# Shaping a minibinder against a ribonucleotide reductase-activating protein

The target is the anaerobic ribonucleoside-triphosphate reductase-activating protein from Eubacterium.

Target sequence: MNWAEIKTNDIANGEGVRTSLFVSGCRHHCKNCFNEITWDFSYGHLFTEETMEDIFKSVDHSWINGISLLGGEPFEPENQKVLVPFLVMFHERFPDKTVWCYTGFTLEQILGCTEEKSRAATDISKEMLSLIDILVDGPYVEDLHSITLKFRGSSNQRVIDIKKTIKEQKIVLYLE

Starting minibinder, 64 residues: GMSRKEKIEDIARLLVENAQNDPKGVESPDEVARELYQYALVQFDKLNDEDLEEAHQIIERQLG

A model of the two together, with the target as the first chain:
Amino acid sequence: MNWAEIKTNDIANGEGVRTSLFVSGCRHHCKNCFNEITWDFSYGHLFTEETMEDIFKSVDHSWINGISLLGGEPFEPENQKVLVPFLVMFHERFPDKTVWCYTGFTLEQILGCTEEKSRAATDISKEMLSLIDILVDGPYVEDLHSITLKFRGSSNQRVIDIKKTIKEQKIVLYLE
Amino acid sequence: GMSRKEKIEDIARLLVENAQNDPKGVESPDEVARELYQYALVQFDKLNDEDLEEAHQIIERQLG
């Protein structure tokens, strides 16, 4: 997996102050995508053990609430393979910090509950989902964009509390 | 040196400037920038003076 950018002390991508990991690789090819350069899986830098340790150092402060995953598409099958072990180690090191993830897929696609099987539904996708606290799901749709939306780019996107959603067996939104 | 209020305001200014250069390629409107600024003030006013000094030094070094 490659990554395009890591922003430390980020207040724009999830609740609180976070380290944001912008992954490379995306097959959505959305119209008016914010970051078309990240469609290329080979763009940026290789994600290594050193990358992971740098992220851990960046969050190891009392004012950092956790990490955010975005960029290209974190749920591309190739990216899931790298992100799952990273997230396991993140939670082991920082059990009190949270993971936010932005995805162009819907939760239903990731769970394999749609009529057409999504590429996001892999043999590890449910494990990856269980390692995420808040999922911002759904494609960005320019016609549904509003600058007043909190933590999402368009009104079709949802801010989902994954832990509560799994526990209650129905979608539980994090924000009103 | 800088007062507690001045450190918090300096941090908030730096973090909003950093957010406006988001790789998403969308500039934040002035209203969104003001909301982010107020949000940052609230988040950093929660810190004790020692943590605030550390946060200010780190953020100023990285973004200043």
């Amino acid at each position: 997996m490659n990554w395009a950018e890591i922003k430390t002390n980020d207040i724009a991508n999830g609740e609180g102050v976070r380290t944001s990991l912008f992954v490379s690789g995306c097959r959505h090819h959305c119209k008016n995508c914010f970051n078309e350069i990240t469609w290329d899986f080979s763009y940026g830098h290789l994600f290594t053990e050193e990358t992971m340790e740098d992220i851990f150092k960046s969050v190891d402060h009392s004012w950092i609430n956790g990490i955010s995953l975005l960029g290209g598409e974190p749920f591309e099958p190739e990216n899931q393979k790298v992100l799952v072990p990273f997230l396991v180690m993140f939670h082991e090191r920082f059990p009190d910090k949270t993971v936010w993830c932005y995805t162009g897929f819907t939760l239903e696609q990731i769970l394999g509950c749609t009529e057409e099987k999504s590429r996001a539904a892999t043999d590890i996708s449910k494990e990856m989902l269980s390692l995420i606290d808040i999922l911002v799901d759904g494609p960005y749709v320019e016609d549904l964009h509003s600058i007043t939306l909190k933590f999402r780019g368009s009104s079709n996107q949802r801010v989902i509390d994954i832990k509560k959603t799994i526990k209650e067996q129905k979608i539980v939104l994090y924000l009103e | 040196g800088m007062s507690r209020k001045e450190k918090i305001e300096d941090i908030a200014r730096l973090l909003v400037e950093n957010a406006q250069n988001d790789p998403k390629g969308v500039e934040s409107p002035d209203e969104v920038a003001r909301e982010l600024y107020q949000y940052a003030l609230v988040q950093f006013d929660k810190l004790n003076d020692e943590d605030l000094e550390e946060a200010h030094q780190i953020i100023e070094r990285q973004l200043g």

Every structure and every effect on binding described here is predicted by computation rather than measured.

## The loop after helix 1 and the face of helix 3

Step 1 makes the mutation Val26Met in the binder loop between helices 1 and 2, where the valine rests against target Phe34. Predicted binding is essentially unchanged, so the starting design remains the best design so far. The methionine finds no lasting partner, and binder Pro23 loses touch with target Glu5, which suggests that neither lost contact contributes much.

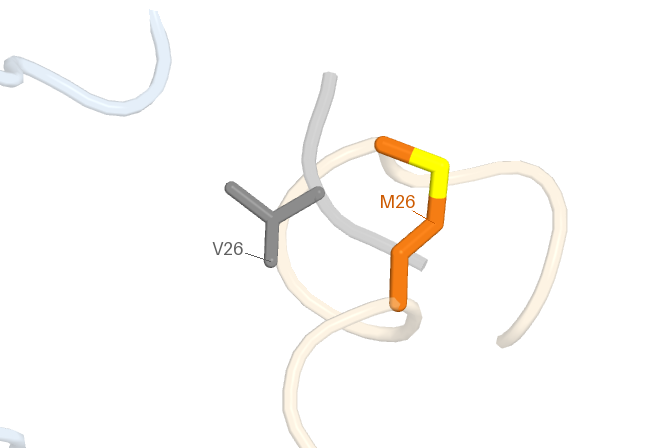
Val26Met, with the old binder laid onto the new pose, the old side chain gray and the new one orange; target residues, blue in close-ups, are too distant to be drawn here. Here and below, any dashes link polar atoms that lie close in one sampled model; a bond that most other predictions lack is treated as absent in the text.

In step 2, Lys24Arg replaces a loop lysine that also lies against target Phe34. Predicted affinity stays about level, and the lysine is retained. The arginine leans on neighboring target Asn35 instead, apparently an even trade between two long, positively charged side chains.

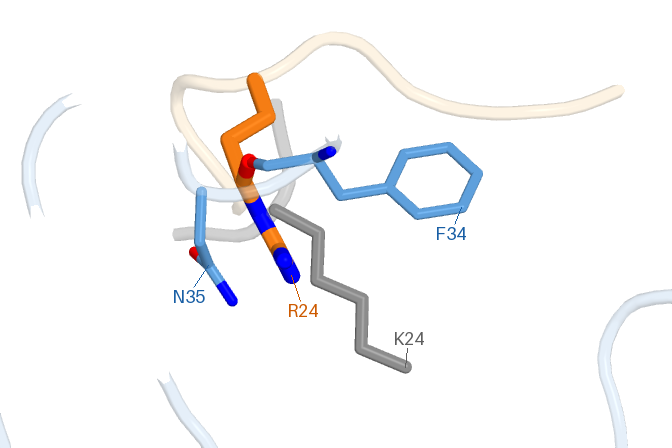
Lys24Arg with target Phe34 and Asn35, the old binder superimposed on the new pose.

Step 3 combines Ala55Trp and Ile59Phe in helix 3, where the alanine touches target Trp63 and the isoleucine touches target Asn9. Predicted affinity decreases sharply, and the pair is discarded. The variant cannot be placed reliably on the target. Two aromatic side chains may be more than this helix face can accommodate, although their separate effects are unknown.

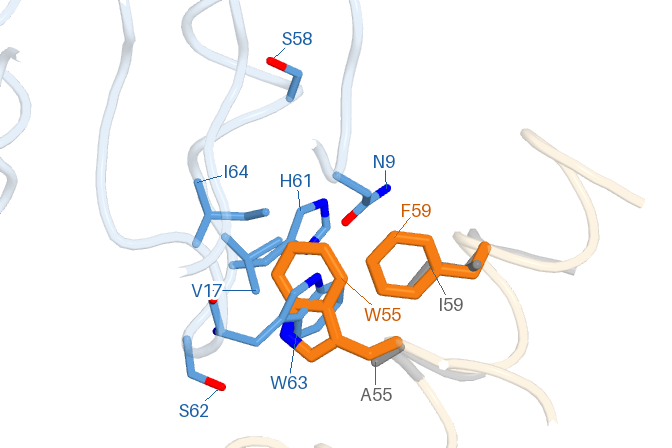
Ala55Trp and Ile59Phe laid onto the earlier pose, with target Asn9, Val17, Trp63 and nearby residues.

Step 4 tries Lys24Ser, shortening the side chain that meets target Phe34. There is no appreciable change in predicted binding, and the mutation is not kept. Serine still reaches Phe34. Since lysine, arginine and serine all fare alike, neither length nor charge seems important here.

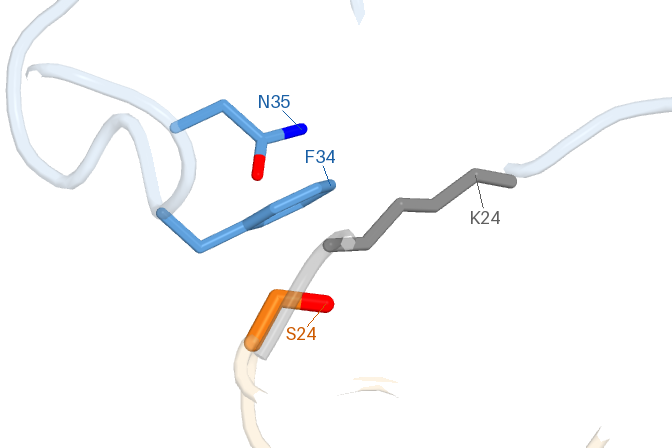
Lys24Ser beside target Phe34 and Asn35, with the old binder overlaid on the new pose.

Pro23Gly, in step 5, removes a loop ring that contacts target Glu5, Lys7 and Phe22. Predicted affinity holds roughly steady, so the proline stays. Glycine makes no persistent contact, but binder Asp22 forms a salt bridge with target Lys7 while approaching the like charge of target Glu5. These gains and losses may cancel.

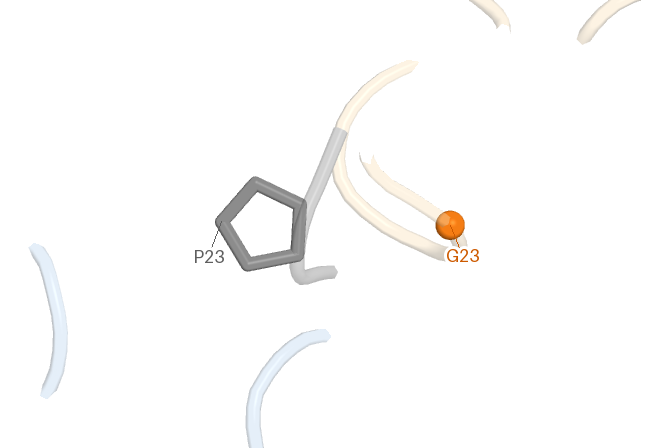
Pro23Gly, with the old binder laid onto the new pose and no target residue near enough to draw.

Step 6, Ala55Leu, enlarges the helix 3 residue facing target Trp63. Predicted binding is reduced, and alanine is retained. Leucine still meets Trp63, binder Asp51 joins it, and the Asp22 salt bridge appears again. However, binder Leu15, Pro23 and Lys24 lose their respective contacts with target Asn9, Glu5 and Phe34. Because a helix is fairly rigid, extra bulk at one point can plausibly disturb distant contacts.

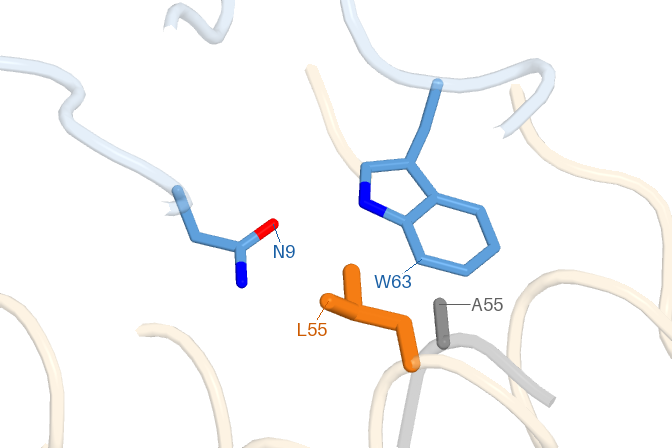
Ala55Leu with target Asn9 and Trp63.

## Around target Ile147, Trp63 and Asn9

Step 7 introduces Pro29Gly just before helix 2, where the proline only grazes target Ile147. Predicted affinity increases, and this variant becomes the best design so far. The binder shifts, and the backbone of Gly29 forms a hydrogen bond with the backbone of Ile147. Binder Asp22 settles into a salt bridge with target Lys7, close to Glu5, while binder Pro23 and Lys24 leave target Glu5 and Phe34. Proline restricts backbone geometry, whereas glycine allows an unusually wide range of angles, which probably lets the two main chains meet.

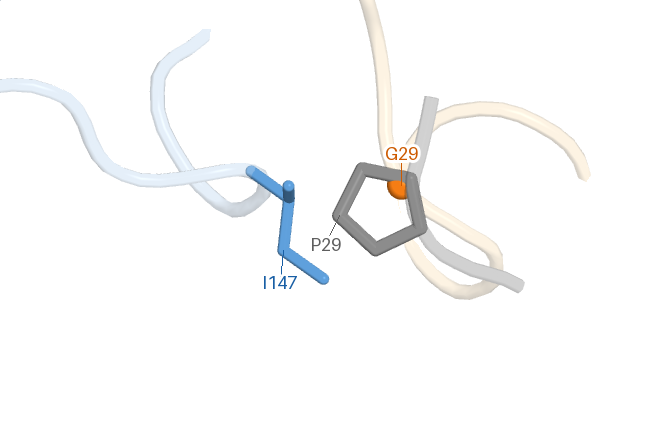
Pro29Gly and target Ile147, with the old binder superimposed on the new pose.

In step 8, Ala55Lys puts a long, charged side chain where a methyl group touches target Trp63. The result is a large decrease in predicted affinity, and the mutation is dropped. No dependable bound arrangement emerges. Crowding would fit the earlier results at this position, and burying a charge may add to the cost.

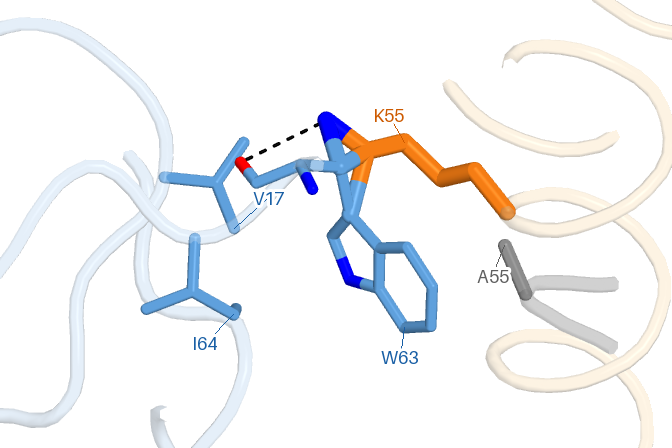
Ala55Lys with target Val17, Trp63 and Ile64.

Step 9 makes Gly29Met at the residue whose backbone bonds to target Ile147. Predicted binding is reduced, so glycine stays. The hydrogen bond disappears and methionine gains no stable contact. Binder Asp22 also stops resting against target Lys7, though binder Lys24 regains target Phe34. Methionine has the backbone NH that proline lacks, so that group alone seems insufficient to explain glycine's advantage.

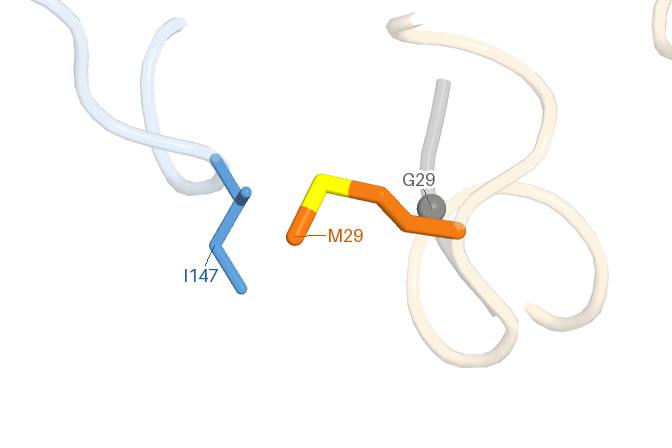
Gly29Met near target Ile147, with the old binder laid onto the new pose.

Step 10, Ile59Arg, changes the helix 3 residue that lies on target Asn9. Predicted affinity decreases greatly, and isoleucine is kept. Arginine scarcely reaches Asn9, and the binder shifts. Its Asp22 moves from the neighborhood of target Glu5 and Lys7 toward Asp10, Ala12 and Asn13, and its Gln62 loses a hydrogen bond to target Thr8. A compact nonpolar side chain may be what keeps this end of the helix seated.

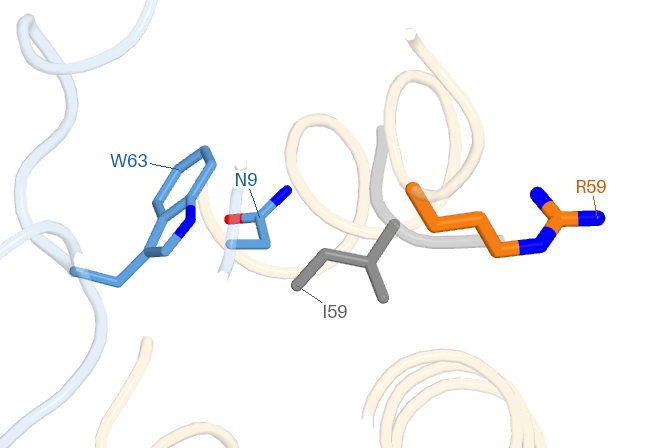
Ile59Arg with target Asn9 and Trp63.

Step 11 pairs Leu15Gln with Asp22Asn. The leucine, in helix 1, contacts target Asn9 and Ile11, while the aspartate forms its salt bridge with target Lys7 near Glu5. Together the mutations reduce predicted binding, and neither is carried forward. In a shifted pose, Gln15 still touches Ile11 and hydrogen-bonds to the backbone of Asn9, but Asn22 only brushes Lys7. New contacts from binder Glu31 and Val32 to target Ile147, and from binder Leu36 to target Ala12, do not compensate. The cost could come from the lost charge pair, from a polar group beside Ile11, or from both.

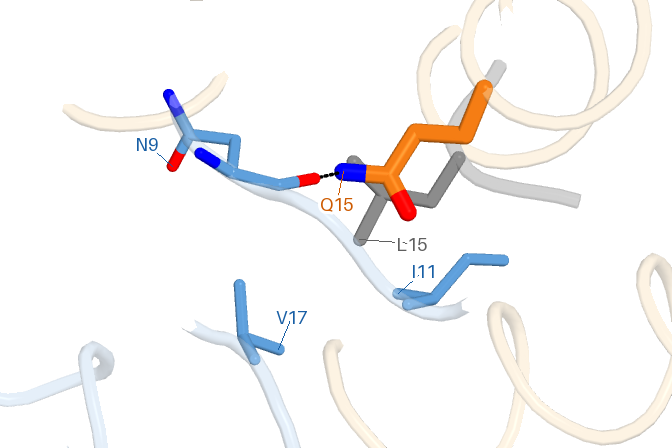
Leu15Gln with target Asn9, Ile11 and Val17.

With Gly29Phe, step 12 adds an aromatic ring to the residue that pairs with the backbone of target Ile147. Predicted affinity decreases, and the design keeps Gly29. Phenylalanine loses the hydrogen bond and has no consistent partner, although binder Val32 now touches Ile147. Proline, methionine and phenylalanine all miss this bond, which points to glycine's flexibility or small size as the useful property.

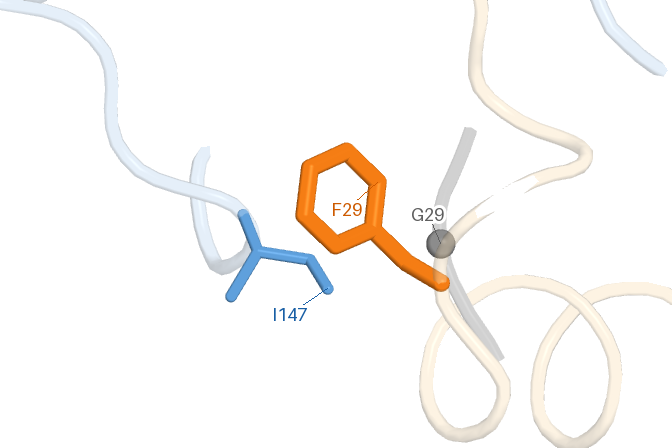
Gly29Phe and target Ile147, with the old binder overlaid on the new pose.

Step 13 makes Ser28Val at a loop serine that has no regular contact with the target. Predicted binding is greatly improved, and Val28 joins Gly29 in the best design so far. The valine itself only skims target Ala12, but binder Val26 now lies against target Phe151, and binder Glu27 against target His145 and Ile147. So light a direct contact hardly explains the gain. More likely, the β-branched valine favors a loop shape that presents its neighbors to the target.

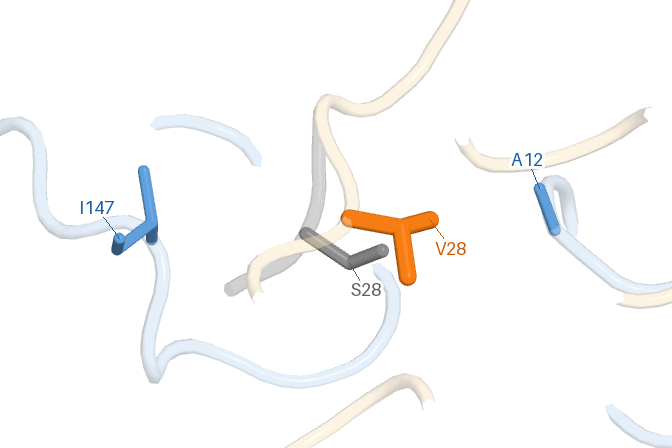
Ser28Val with target Ala12 and Ile147.

In step 14, Ala55Ile places a β-branched side chain where alanine meets target Trp63. A decrease in predicted affinity follows, and the mutation is set aside. Isoleucine keeps the Trp63 contact, binder Asp51 adds another, and the backbone of binder Lys24 hydrogen-bonds to target Asn35. Added contacts need not mean a better fit: every larger residue tried at position 55 fares worse, suggesting that space is tight.

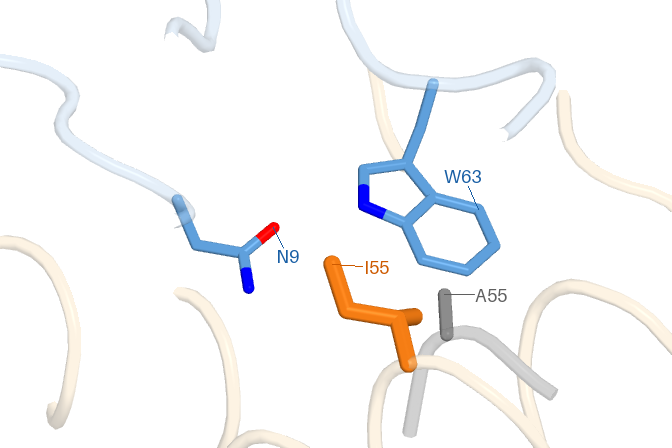
Ala55Ile beside target Asn9 and Trp63.

## Helix 2 and the surfaces on either side

Step 15 joins Val32Leu in helix 2 with Leu47Thr in the loop that follows it. The valine contacts target Thr148, and the leucine contacts target Trp63. Predicted binding is severely reduced, so both original residues remain. The model gives no trustworthy placement from which to read new contacts. Leu32 might crowd the surface around Thr148, or the smaller, more polar Thr47 might leave Trp63 poorly covered, but this step cannot distinguish the two.

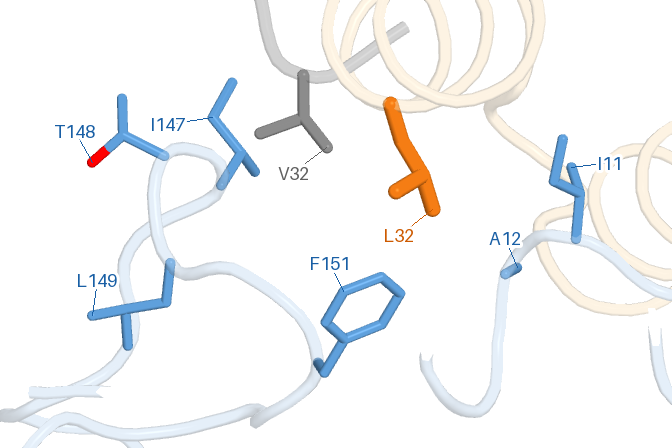
Val32Leu laid onto the earlier pose, with target Ile11, Ala12, Ile147, Thr148, Leu149 and Phe151.

Step 16, Glu27Pro, replaces a loop glutamate that hydrogen-bonds to target His145 and lies against both His145 and Ile147. Predicted affinity is about the same, and glutamate is retained. Proline touches target Phe34 and His145 without the hydrogen bond. Its ring contacts or its stiffening of the loop may make up the difference.

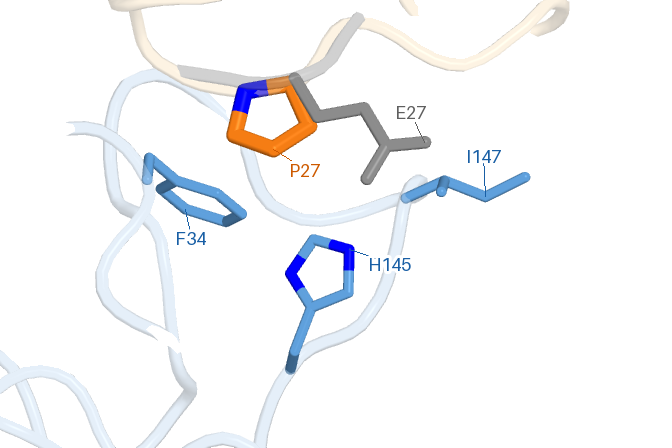
Glu27Pro with target Phe34, His145 and Ile147.

Ile58Arg, in step 17, alters another helix 3 residue that rests on target Trp63. It leaves predicted binding effectively unchanged and is not adopted. Arginine maintains the Trp63 contact and also reaches target His61. In the binder loop, Asp22 trades its salt bridge with target Lys7 for a backbone hydrogen bond, and Lys24 moves from target Asn35 to Lys7 and Asn13. The hydrocarbon part of arginine can probably stand in for isoleucine here, in contrast to position 59.

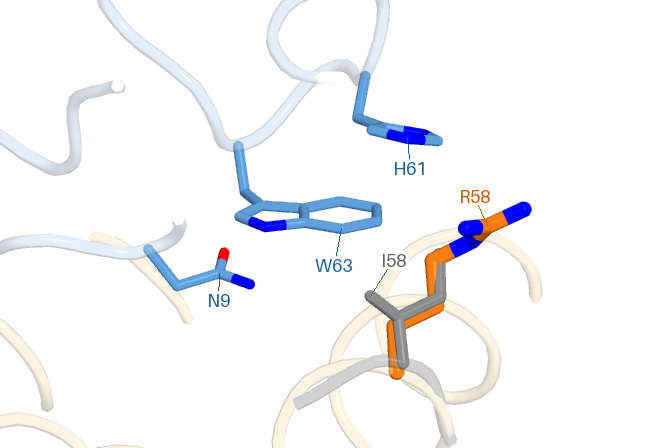
Ile58Arg with target Asn9, His61 and Trp63.

Step 18 makes Ala40Leu and Gln43His in helix 2. The alanine is only marginally in touch with target Ile11, and the glutamine has no settled partner. Predicted affinity increases, and both mutations are kept. Leu40 packs against Ile11, as binder Val16 and Ala19 now do, and His43 hydrogen-bonds to the backbone of target Trp63. Binder Asp22 again exchanges its salt bridge with target Lys7 for a backbone hydrogen bond. Fuller burial of Ile11 and the histidine's bond are both plausible contributors, but neither mutation is tested alone.

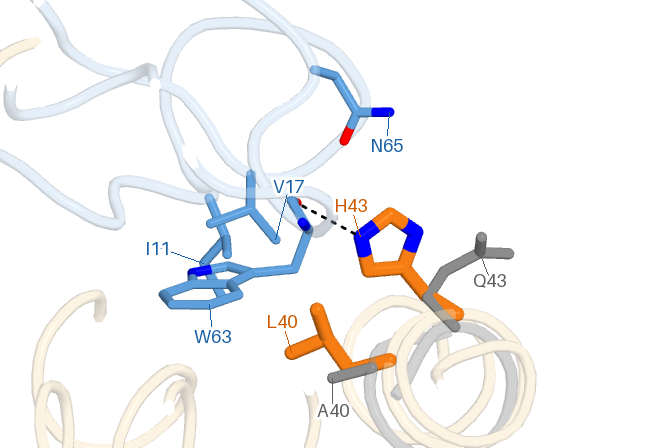
Ala40Leu and Gln43His with target Ile11, Val17, Trp63 and Asn65.

## The interface as a whole

The best design overall comes from step 18 and carries Ser28Val, Pro29Gly, Ala40Leu and Gln43His. Its predicted binding is greatly improved over the start, and its interface is modelled with confidence.

Final sequence: GMSRKEKIEDIARLLVENAQNDPKGVEVGDEVARELYQYLLVHFDKLNDEDLEEAHQIIERQLG

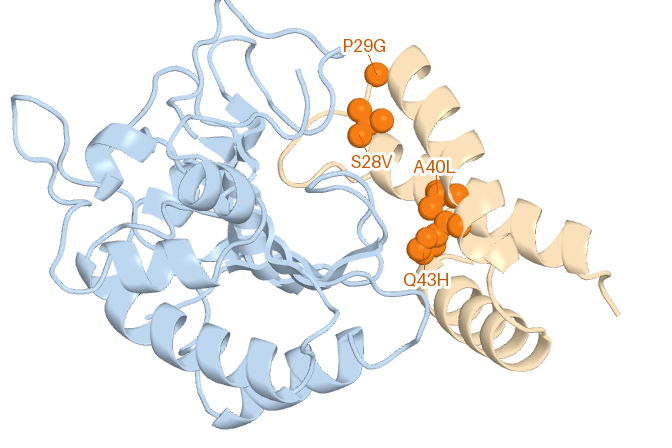
The final complex, with the target pale blue, the binder pale orange and the side chains that differ from the start as orange spheres.

The predictions favor a binder that surrounds two hydrophobic target residues. Target Ile11 is covered by the aliphatic binder residues Leu15, Val16, Ala19, Leu36 and Leu40. Target Trp63 is met by binder Phe44, Leu47, Glu54, Ala55 and Ile58, with His43 bonding to its backbone. On helix 3, small alanine is preferred at position 55 and nonpolar isoleucine at 59, flanked by hydrogen bonds from binder Asp51 to target Ser62 and from binder Gln62 to target Thr8 and Asn9.

In the binder's first loop, the predictions favor valine at 28 and glycine at 29, which appear to bring the backbone to target Ile147 and the adjacent side chains to target His145 and Phe151. Binder positions 23, 24, 26, 27 and 58 tolerate the substitutions tried, although the first three are tested only before the loop gains these contacts.

The changes to avoid, on these predictions, are added bulk at binder position 55, arginine at 59 and the replacement of Gly29. Leu15Gln with Asp22Asn and Val32Leu with Leu47Thr are also disfavored, though only as pairs, since their individual effects are unknown.